The target is a bacterial beta/gamma crystallin 'Greek key' domain-containing protein.

Target sequence, possibly one domain of the protein: MKNSTWDFIKTLTMVYVILTSFFSTSSSVYANAATQSEIFFNLKPSRESRNNCFVLLEPIREDEVESRIIEVVCGLTNVELETKYRTSSSYVVLQFYDDTNYNNLIVNFAGPQRCSATVSYSVSSMPTSVNNRASSGSSYSGCYNIMVFDLSNFAGDSYSCQDNCPSFGALNDRVSSWRISN

Starting minibinder: MDEDFEYDPNDDPDDIVIELMFAMYRKKAAEQGQAELTPDQVQQTNQEYRQPLLEFRDRLRQQQRQRQQ

Predicted structure:
Amino acid sequence: MKNSTWDFIKTLTMVYVILTSFFSTSSSVYANAATQSEIFFNLKPSRESRNNCFVLLEPIREDEVESRIIEVVCGLTNVELETKYRTSSSYVVLQFYDDTNYNNLIVNFAGPQRCSATVSYSVSSMPTSVNNRASSGSSYSGCYNIMVFDLSNFAGDSYSCQDNCPSFGALNDRVSSWRISN
Amino acid sequence: MDEDFEYDPNDDPDDIVIELMFAMYRKKAAEQGQAELTPDQVQQTNQEYRQPLLEFRDRLRQQQRQRQQ
């Protein structure tokens, strides 16, 4: 079985079996084989690179409640990430980690200005690949006050900390939106 | 904290820690004879250094707050 060549659409086909099966039943057999392969092999390093995201944000505008997202790029190497900061002339605002105590960096949020009395950032809906994953976070660039929320749009249970959150407590693996300020 | 790194105490602590992390990735890659670290090596480097670097950054943040008071 050629495992490396089977990860093209096989994985996504598993999720879409319901929608495509009303066209042809042969797709369901094929989807089952890929699902088996995915269970055994998707625990390998290839999934780790998918989660290293760079998200470029605008500051929250005076009459808005969230930052506009300028760019989302995932799967970056550390060299590509450093290049992104430099070429976008942006400051790191917030980093989230999959595990507590700042282990397993999964997403980097950046913006064109440091946090100040008039500059802050937020995301009302985490990028899909990193939603409900974060268990710790660290702030940068004049941003100190971190608030994370269980549901999108700053809804549900919340957790707050200053400077860094070594854990989100009960919100570990549940963060769907966040705010940060000076 | 490794004494291989020099920093200007007047620089923004948050810029310092980001630069130190990227410098650490380059150092680790060079030690392995690689142009850059693999994803697993990046996570291992983060696991080893991220928390002490953030603690160092937090001490610099605290020092700057005290000078401004």
């Amino acid at each position: 079985m050629k495992n490396s060549t089977w990860d093209f659409i096989k994985t996504l086909t598993m999720v879409y079996v319901i929608l495509t099966s009303f066209f042809s039943t042969s797709s369901s057999v094929y989807a089952n084989a890929a699902t088996q392969s995915e269970i055994f092999f998707n625990l390998k390093p290839s999934r780790e690179s998918r989660n290293n995201c760079f998200v470029l944000l605008e500051p929250i505008r005076e009459d808005e409640v969230e930052s506009r997202i300028i760019e989302v790029v995932c799967g970056l190497t550390n060299v590509e990430l450093e290049t992104k900061y430099r070429t976008s002339s942006s400051y790191v605002v917030l980093q989230f980690y999959d595990d507590t105590n700042y282990n397993n960096l999964i997403v980097n949020f950046a913006g064109p200005q440091r946090c100040s009395a008039t500059v802050s950032y937020s995301v009302s809906s985490m990028p899909t690949s990193v939603n409900n994953r974060a268990s710790s976070g660290s702030s940068y660039s004049g941003c100190y006050n971190i608030m994370v929320f269980d549901l999108s749009n700053f809804a549900g249970d919340s957790y707050s900390c200053q400077d860094n959150c070594p854990s989100f407590g009960a919100l570990n693996d549940r963060v769907s939106s966040w705010r940060i300020s000076n | 904290m490794d004494e291989d790194f020099e920093y200007d105490p007047n620089d923004d602590p948050d810029d310092i820690v980001i630069e130190l992390m990227f410098a650490m990735y380059r150092k680790k890659a060079a030690e392995q004879g690689q142009a850059e670290l693999t994803p697993d090596q990046v996570q291992q480097t983060n696991q080893e250094y991220r928390q002490p670097l953030l603690e160092f950054r937090d001490r610099l943040r605290q020092q700057q707050r005290q000078r401004q008071q």

All structures and binding outcomes described here are computed predictions, not measurements.

The first mutant carries p.Asp40Glu, in the binder's second helix, where the aspartate has no lasting contact with the target. It outperforms the starting design in silico by a wide margin and becomes the working design. Glu40 only grazes the target's Asn52, but the binder settles differently: its Ile18 meets target Tyr85, its Glu19 forms a salt bridge with Arg86, and its Leu37 backbone hydrogen-bonds to Asn78. Hydrogen bonds to target Gly142 and Tyr140 are lost. The benefit probably comes through this repositioning.

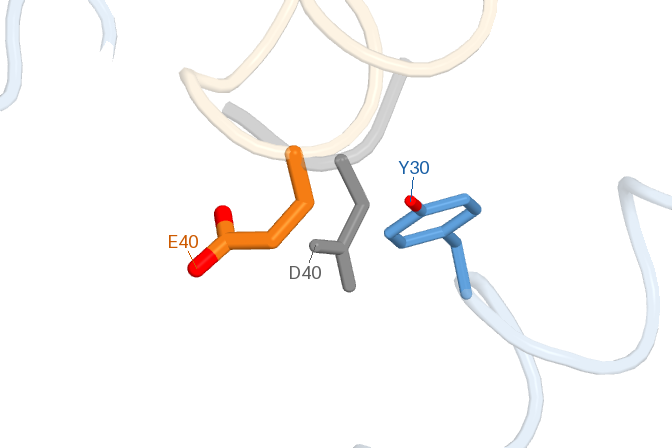
The p.Asp40Glu site and target Tyr30, with the old binder overlaid on the new pose (old side chain gray, new orange, target residues blue). Dashes in these pictures mark polar contacts in a single prediction; the text counts only contacts that most of the models share.

Near the end of the same helix, p.Arg65Met replaces an arginine that forms a salt bridge with the target's Asp163. The mutant severely underperforms the working design in silico and is discarded. It cannot be placed on the target with confidence, so its contacts are unknown. Methionine is long but uncharged, which suggests that the charge pairing matters.

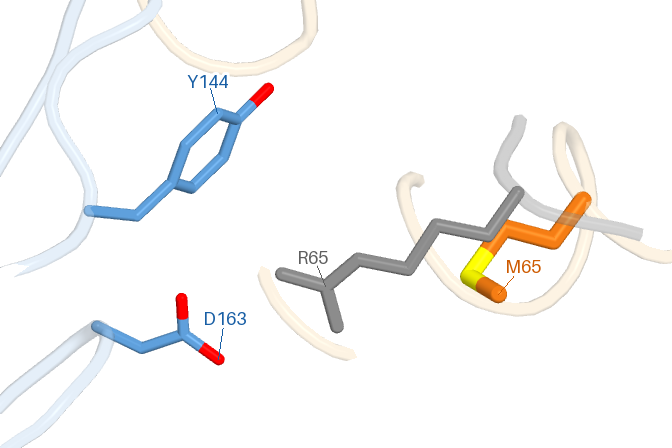
The p.Arg65Met mutant superposed on the earlier pose, with target Tyr144 and Asp163.

With p.Glu40Ser, the glutamate that brushes target Asn52 gives way to a short hydroxyl side chain. In silico this underperforms, and Glu40 stays. Serine makes no stable contact, and in the shifted pose binder Ile18 leaves Tyr85 while binder Leu37 leaves Asn78. Since aspartate also lacks these contacts, glutamate's greater length may help sustain the arrangement.

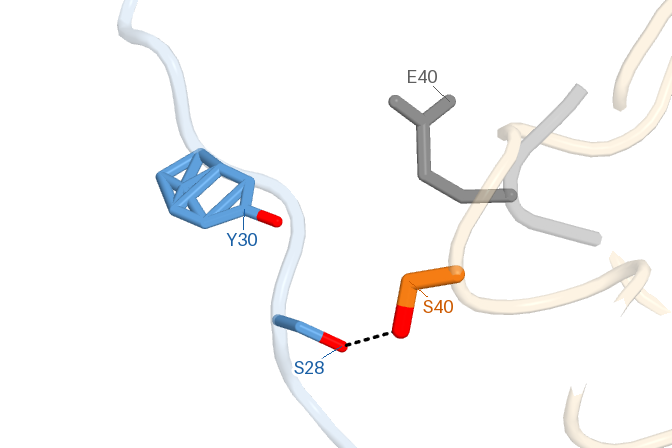
The p.Glu40Ser site with target Ser28 and Tyr30.

The change p.Arg57Gln alters a second-helix residue that hydrogen-bonds to the target's Ser139 backbone and to Asn164. This mutant outperforms the working design in silico and takes its place. Glutamine keeps both bonds and also rests against target Tyr140, while a few contacts elsewhere rearrange. The partners here are uncharged, so a shorter, neutral amide can apparently satisfy them and fit more snugly.

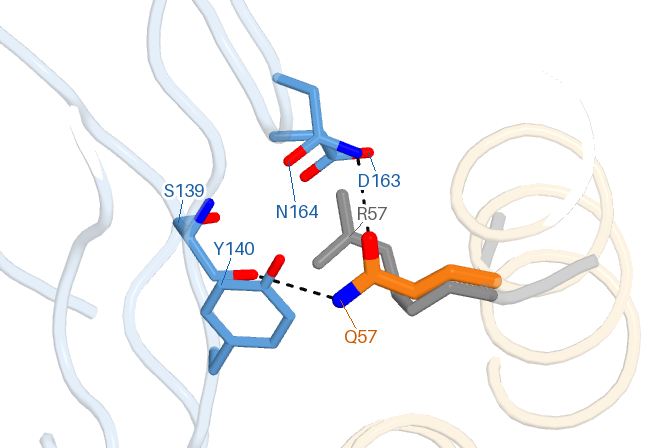
The p.Arg57Gln site with target Ser139, Tyr140, Asp163 and Asn164.

Binder Val42, early in the second helix, lies against the target's Asn78, and p.Val42Ser makes it smaller and polar. Performance in silico is essentially unchanged, so valine is retained. Serine hydrogen-bonds to Asn78, but binder Leu37 loses its hold on that residue, and the binder's Pro39 backbone loses a bond to Asn52. The gain and losses may cancel.

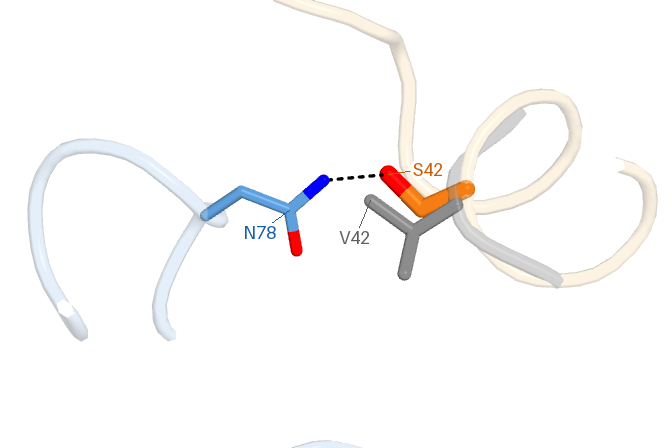
The p.Val42Ser site and target Asn78, with the old binder overlaid on the new pose.

In the binder's first helix, p.Tyr25Leu replaces an aromatic side chain that also lies against target Asn78. The result underperforms heavily in silico and is set aside. No reliable pose emerges. A plausible reading is that leucine cannot supply the reach and broad, flat surface of the tyrosine ring.

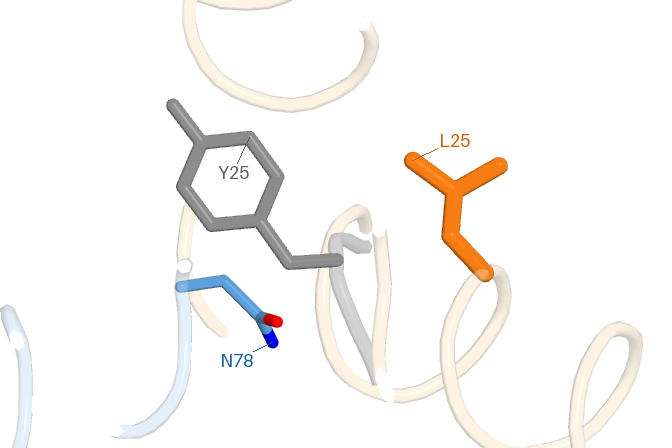
The p.Tyr25Leu mutant superposed on the earlier pose, with target Asn78.

The change p.Gln47Met removes the amide from a second-helix residue in only glancing contact with target Asn103. In silico the mutant underperforms by a large margin, and glutamine remains. Methionine touches Asn103 just as lightly, so the local contact does not explain the drop. The pose does move, costing binder Leu37 its packing on Asn78 and binder Pro39 its contacts with Asn52 and Gly75.

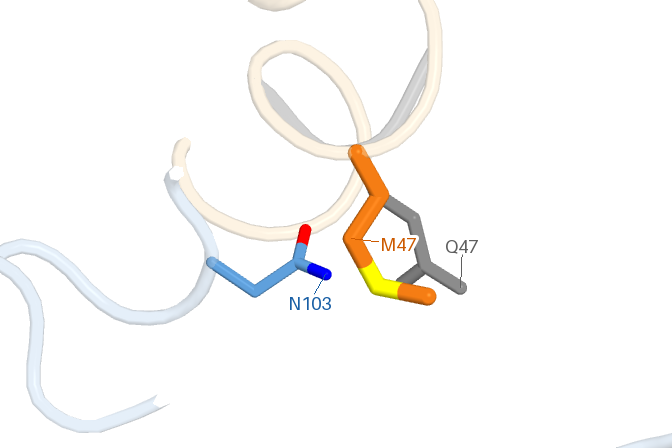
The p.Gln47Met site and target Asn103, with the old binder overlaid on the new pose.

A larger hydrophobic side chain takes the place of the valine against target Asn78 in p.Val42Leu. This mutant runs about level with the working design in silico and is not adopted. Leucine reaches both Thr77 and Asn78 on the target, and binder Arg50 and Asp58 gain hydrogen bonds, but binder Pro39 and Gln43 lose theirs to Asn52. Position 42 seems tolerant of both size and polarity.

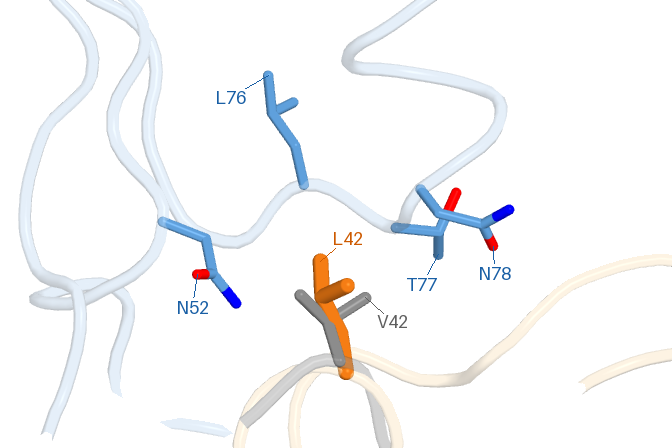
The p.Val42Leu site and target Asn52, Leu76, Thr77 and Asn78, with the old binder overlaid on the new pose.

Next, p.Tyr25Ile exchanges the ring beside target Asn78 for a beta-branched side chain. It greatly underperforms in silico, leaving the working design as it is. Isoleucine still touches Asn78, yet the binder shifts, separating its Leu37 from Asn78 and breaking the bond from its Pro39 backbone to Asn52. Tyrosine may therefore also brace the binder's loop between the helices.

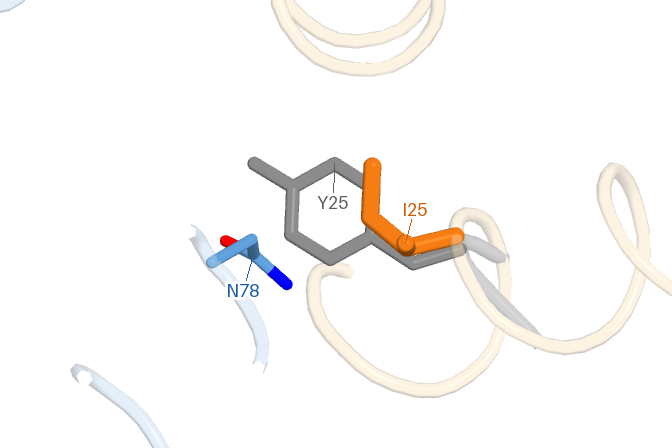
The p.Tyr25Ile site and target Asn78, with the old binder overlaid on the new pose.

The neighboring binder residue, Arg26, forms a salt bridge with Glu82 on a target helix; p.Arg26Leu makes it hydrophobic. Here the mutant underperforms sharply in silico and is dropped. Leucine finds no consistent partner, binder Phe22 loses contact with Leu81, and binder Glu36 lets go of Thr77. The salt bridge likely helps hold the first helix in register.

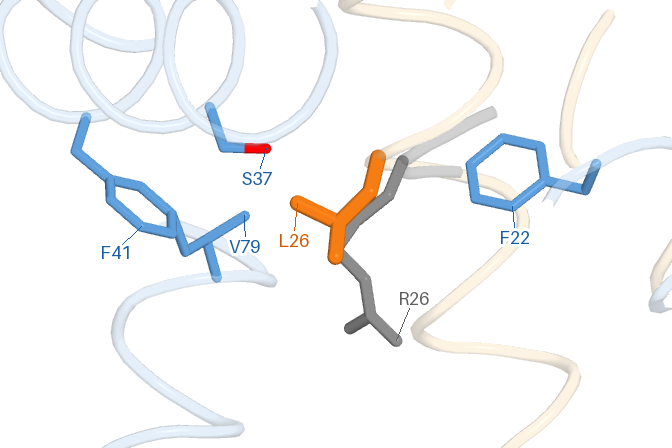
The p.Arg26Leu site and the target's Phe22, Ser37, Phe41 and Val79, with the old binder overlaid on the new pose.

The change p.Arg61Gln shortens and neutralizes a second-helix residue that hydrogen-bonds to the backbone and side chain of target Ser139, lies against Tyr144 and pairs with Asp163. The mutant underperforms drastically in silico, so arginine is kept. Its placement on the target is too uncertain to interpret. Glutamine presumably cannot reproduce the reach and multiple hydrogen-bond donors of arginine.

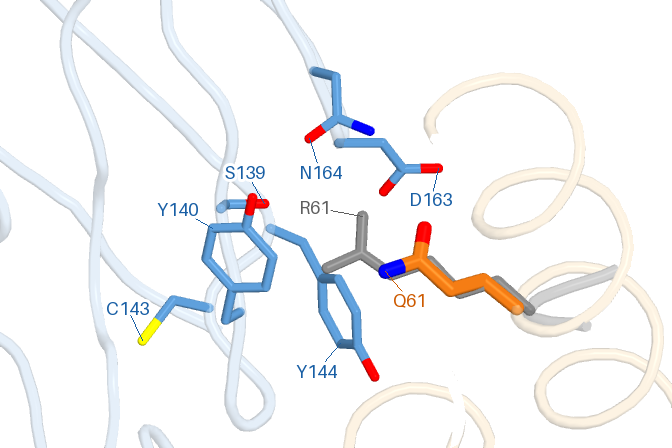
The p.Arg61Gln mutant superposed on the earlier pose, with target Ser139, Tyr140, Cys143, Tyr144, Asp163 and Asn164.

In the loop between the binder's helices, p.Glu36Ala trims a side chain that hydrogen-bonds to target Thr77 and touches both Thr77 and Val79. Little changes in performance in silico, and the working design keeps its glutamate. Alanine retains only the Val79 contact, in a shifted pose. The hydrogen bond appears dispensable, perhaps because water can satisfy the same groups.

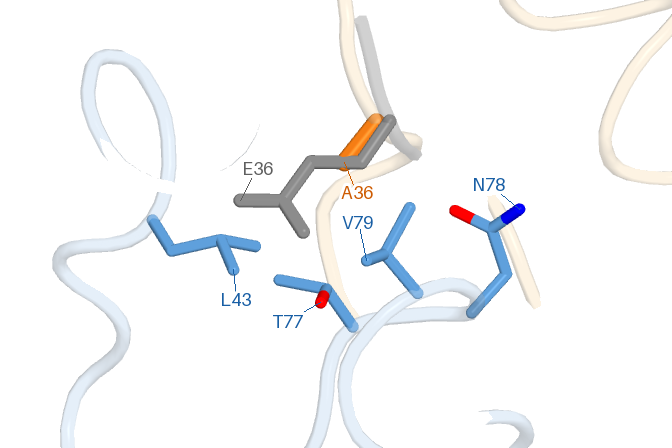
The p.Glu36Ala site and target Leu43, Thr77, Asn78 and Val79, with the old binder overlaid on the new pose.

With p.Tyr25Thr, a small polar residue replaces the tyrosine against target Asn78. In silico it underperforms by a wide margin and is not carried forward. Threonine both touches Asn78 and hydrogen-bonds to it, but binder Leu37 and Pro39 lose the same contacts as with isoleucine. Taken together, the substitutions suggest that the ring's bulk and shape matter more than simply reaching Asn78.

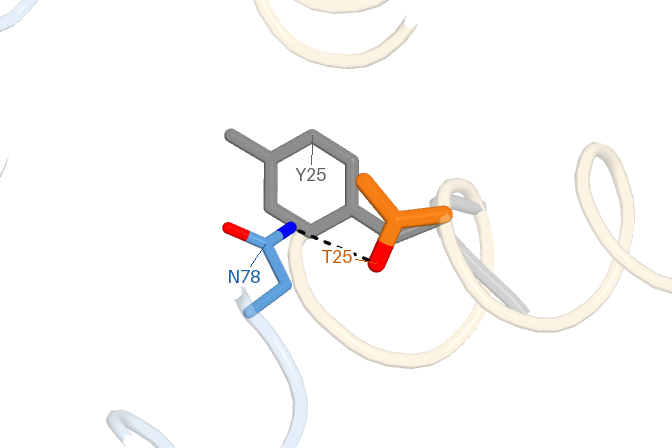
The p.Tyr25Thr site and target Asn78, with the old binder overlaid on the new pose.

Midway along the second helix, p.Arg50Ser cuts back an arginine that hydrogen-bonds to the target's Gln95 and Tyr97 and leans on the Tyr97 ring. The mutant outperforms in silico and becomes the working design. Serine gives up those contacts and sits against target Tyr102. As the pose adjusts, binder Pro39 and Val42 gain packing on Thr77, and Val42 on Asn52, although binder Asp14 and Gln43 lose some contacts. Removing a bulky residue may let the helix seat better.

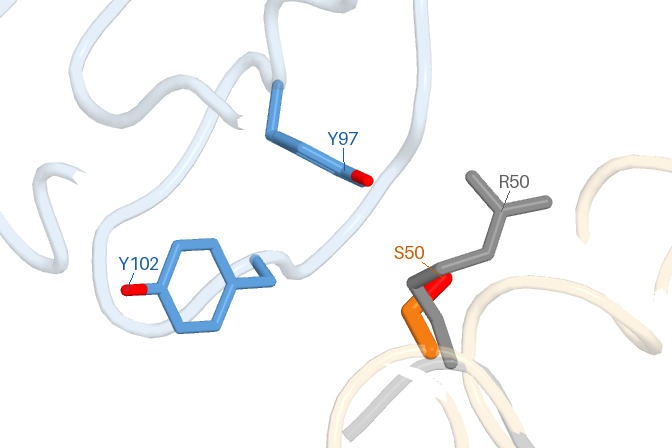
The p.Arg50Ser site and target Tyr97 and Tyr102, with the old binder overlaid on the new pose.

The change p.Arg61Met puts a long nonpolar side chain in place of the arginine that, in this working design, hydrogen-bonds to target Ser139 and lies against Tyr144. It strongly underperforms in silico and is rejected. Methionine makes no lasting contact, and binder Gln57 also loses its bond to the Ser139 backbone; new contacts around binder residues 46 to 50 do not compensate. With glutamine faring poorly too, this site seems to need arginine's combination of length and a charged, hydrogen-bonding tip.

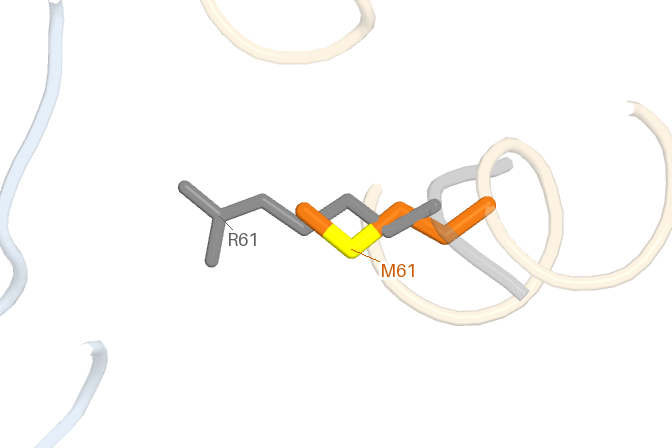
The p.Arg61Met site, with the old binder overlaid on the new pose and no target residue near enough to draw.

The best design overall combines p.Asp40Glu, p.Arg57Gln and p.Arg50Ser. It far outperforms the starting design in silico, and its interface is predicted with confidence.

Final minibinder: MDEDFEYDPNDDPDDIVIELMFAMYRKKAAEQGQAELTPEQVQQTNQEYSQPLLEFQDRLRQQQRQRQQ

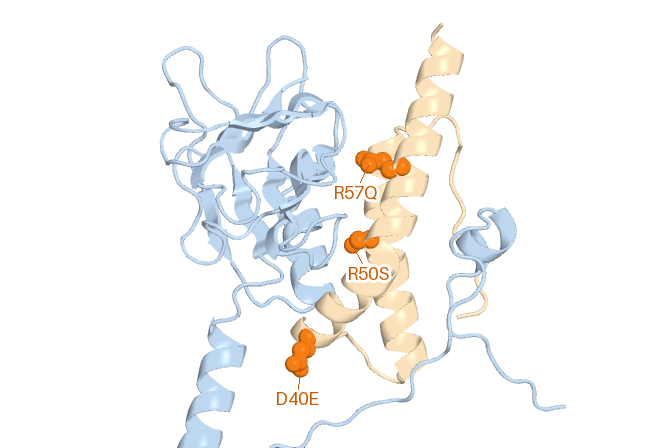
The final complex, with the target pale blue, the binder pale orange and the side chains that differ from the start as orange spheres.

Against this target, the predictions favor three arginines and an aromatic ring as anchors. Binder Arg26 pairs with target Glu82, Arg61 engages Ser139 and Tyr144, Arg65 pairs with Asp163, and Tyr25 lies against Asn78. Binder Ile18 and Phe22 add hydrophobic packing around target Tyr85, and Asp12, Asp15 and Glu19 meet target arginines, though none of these is varied here.

Elsewhere on the binder, the predictions favor glutamate at 40, a neutral amide at 57 and a small serine at 50, beside target Tyr102. Positions 36 and 42 tolerate the substitutions tried. The changes to avoid are neutralizing the anchoring arginines, swapping Tyr25 for a smaller nonaromatic residue, shortening Glu40 and placing methionine at 47. Poorer mutants often loosen the contacts of binder Leu37 and Pro39 with target Asn78 and Asn52, so these are worth watching, although their loss does not always lower predicted performance.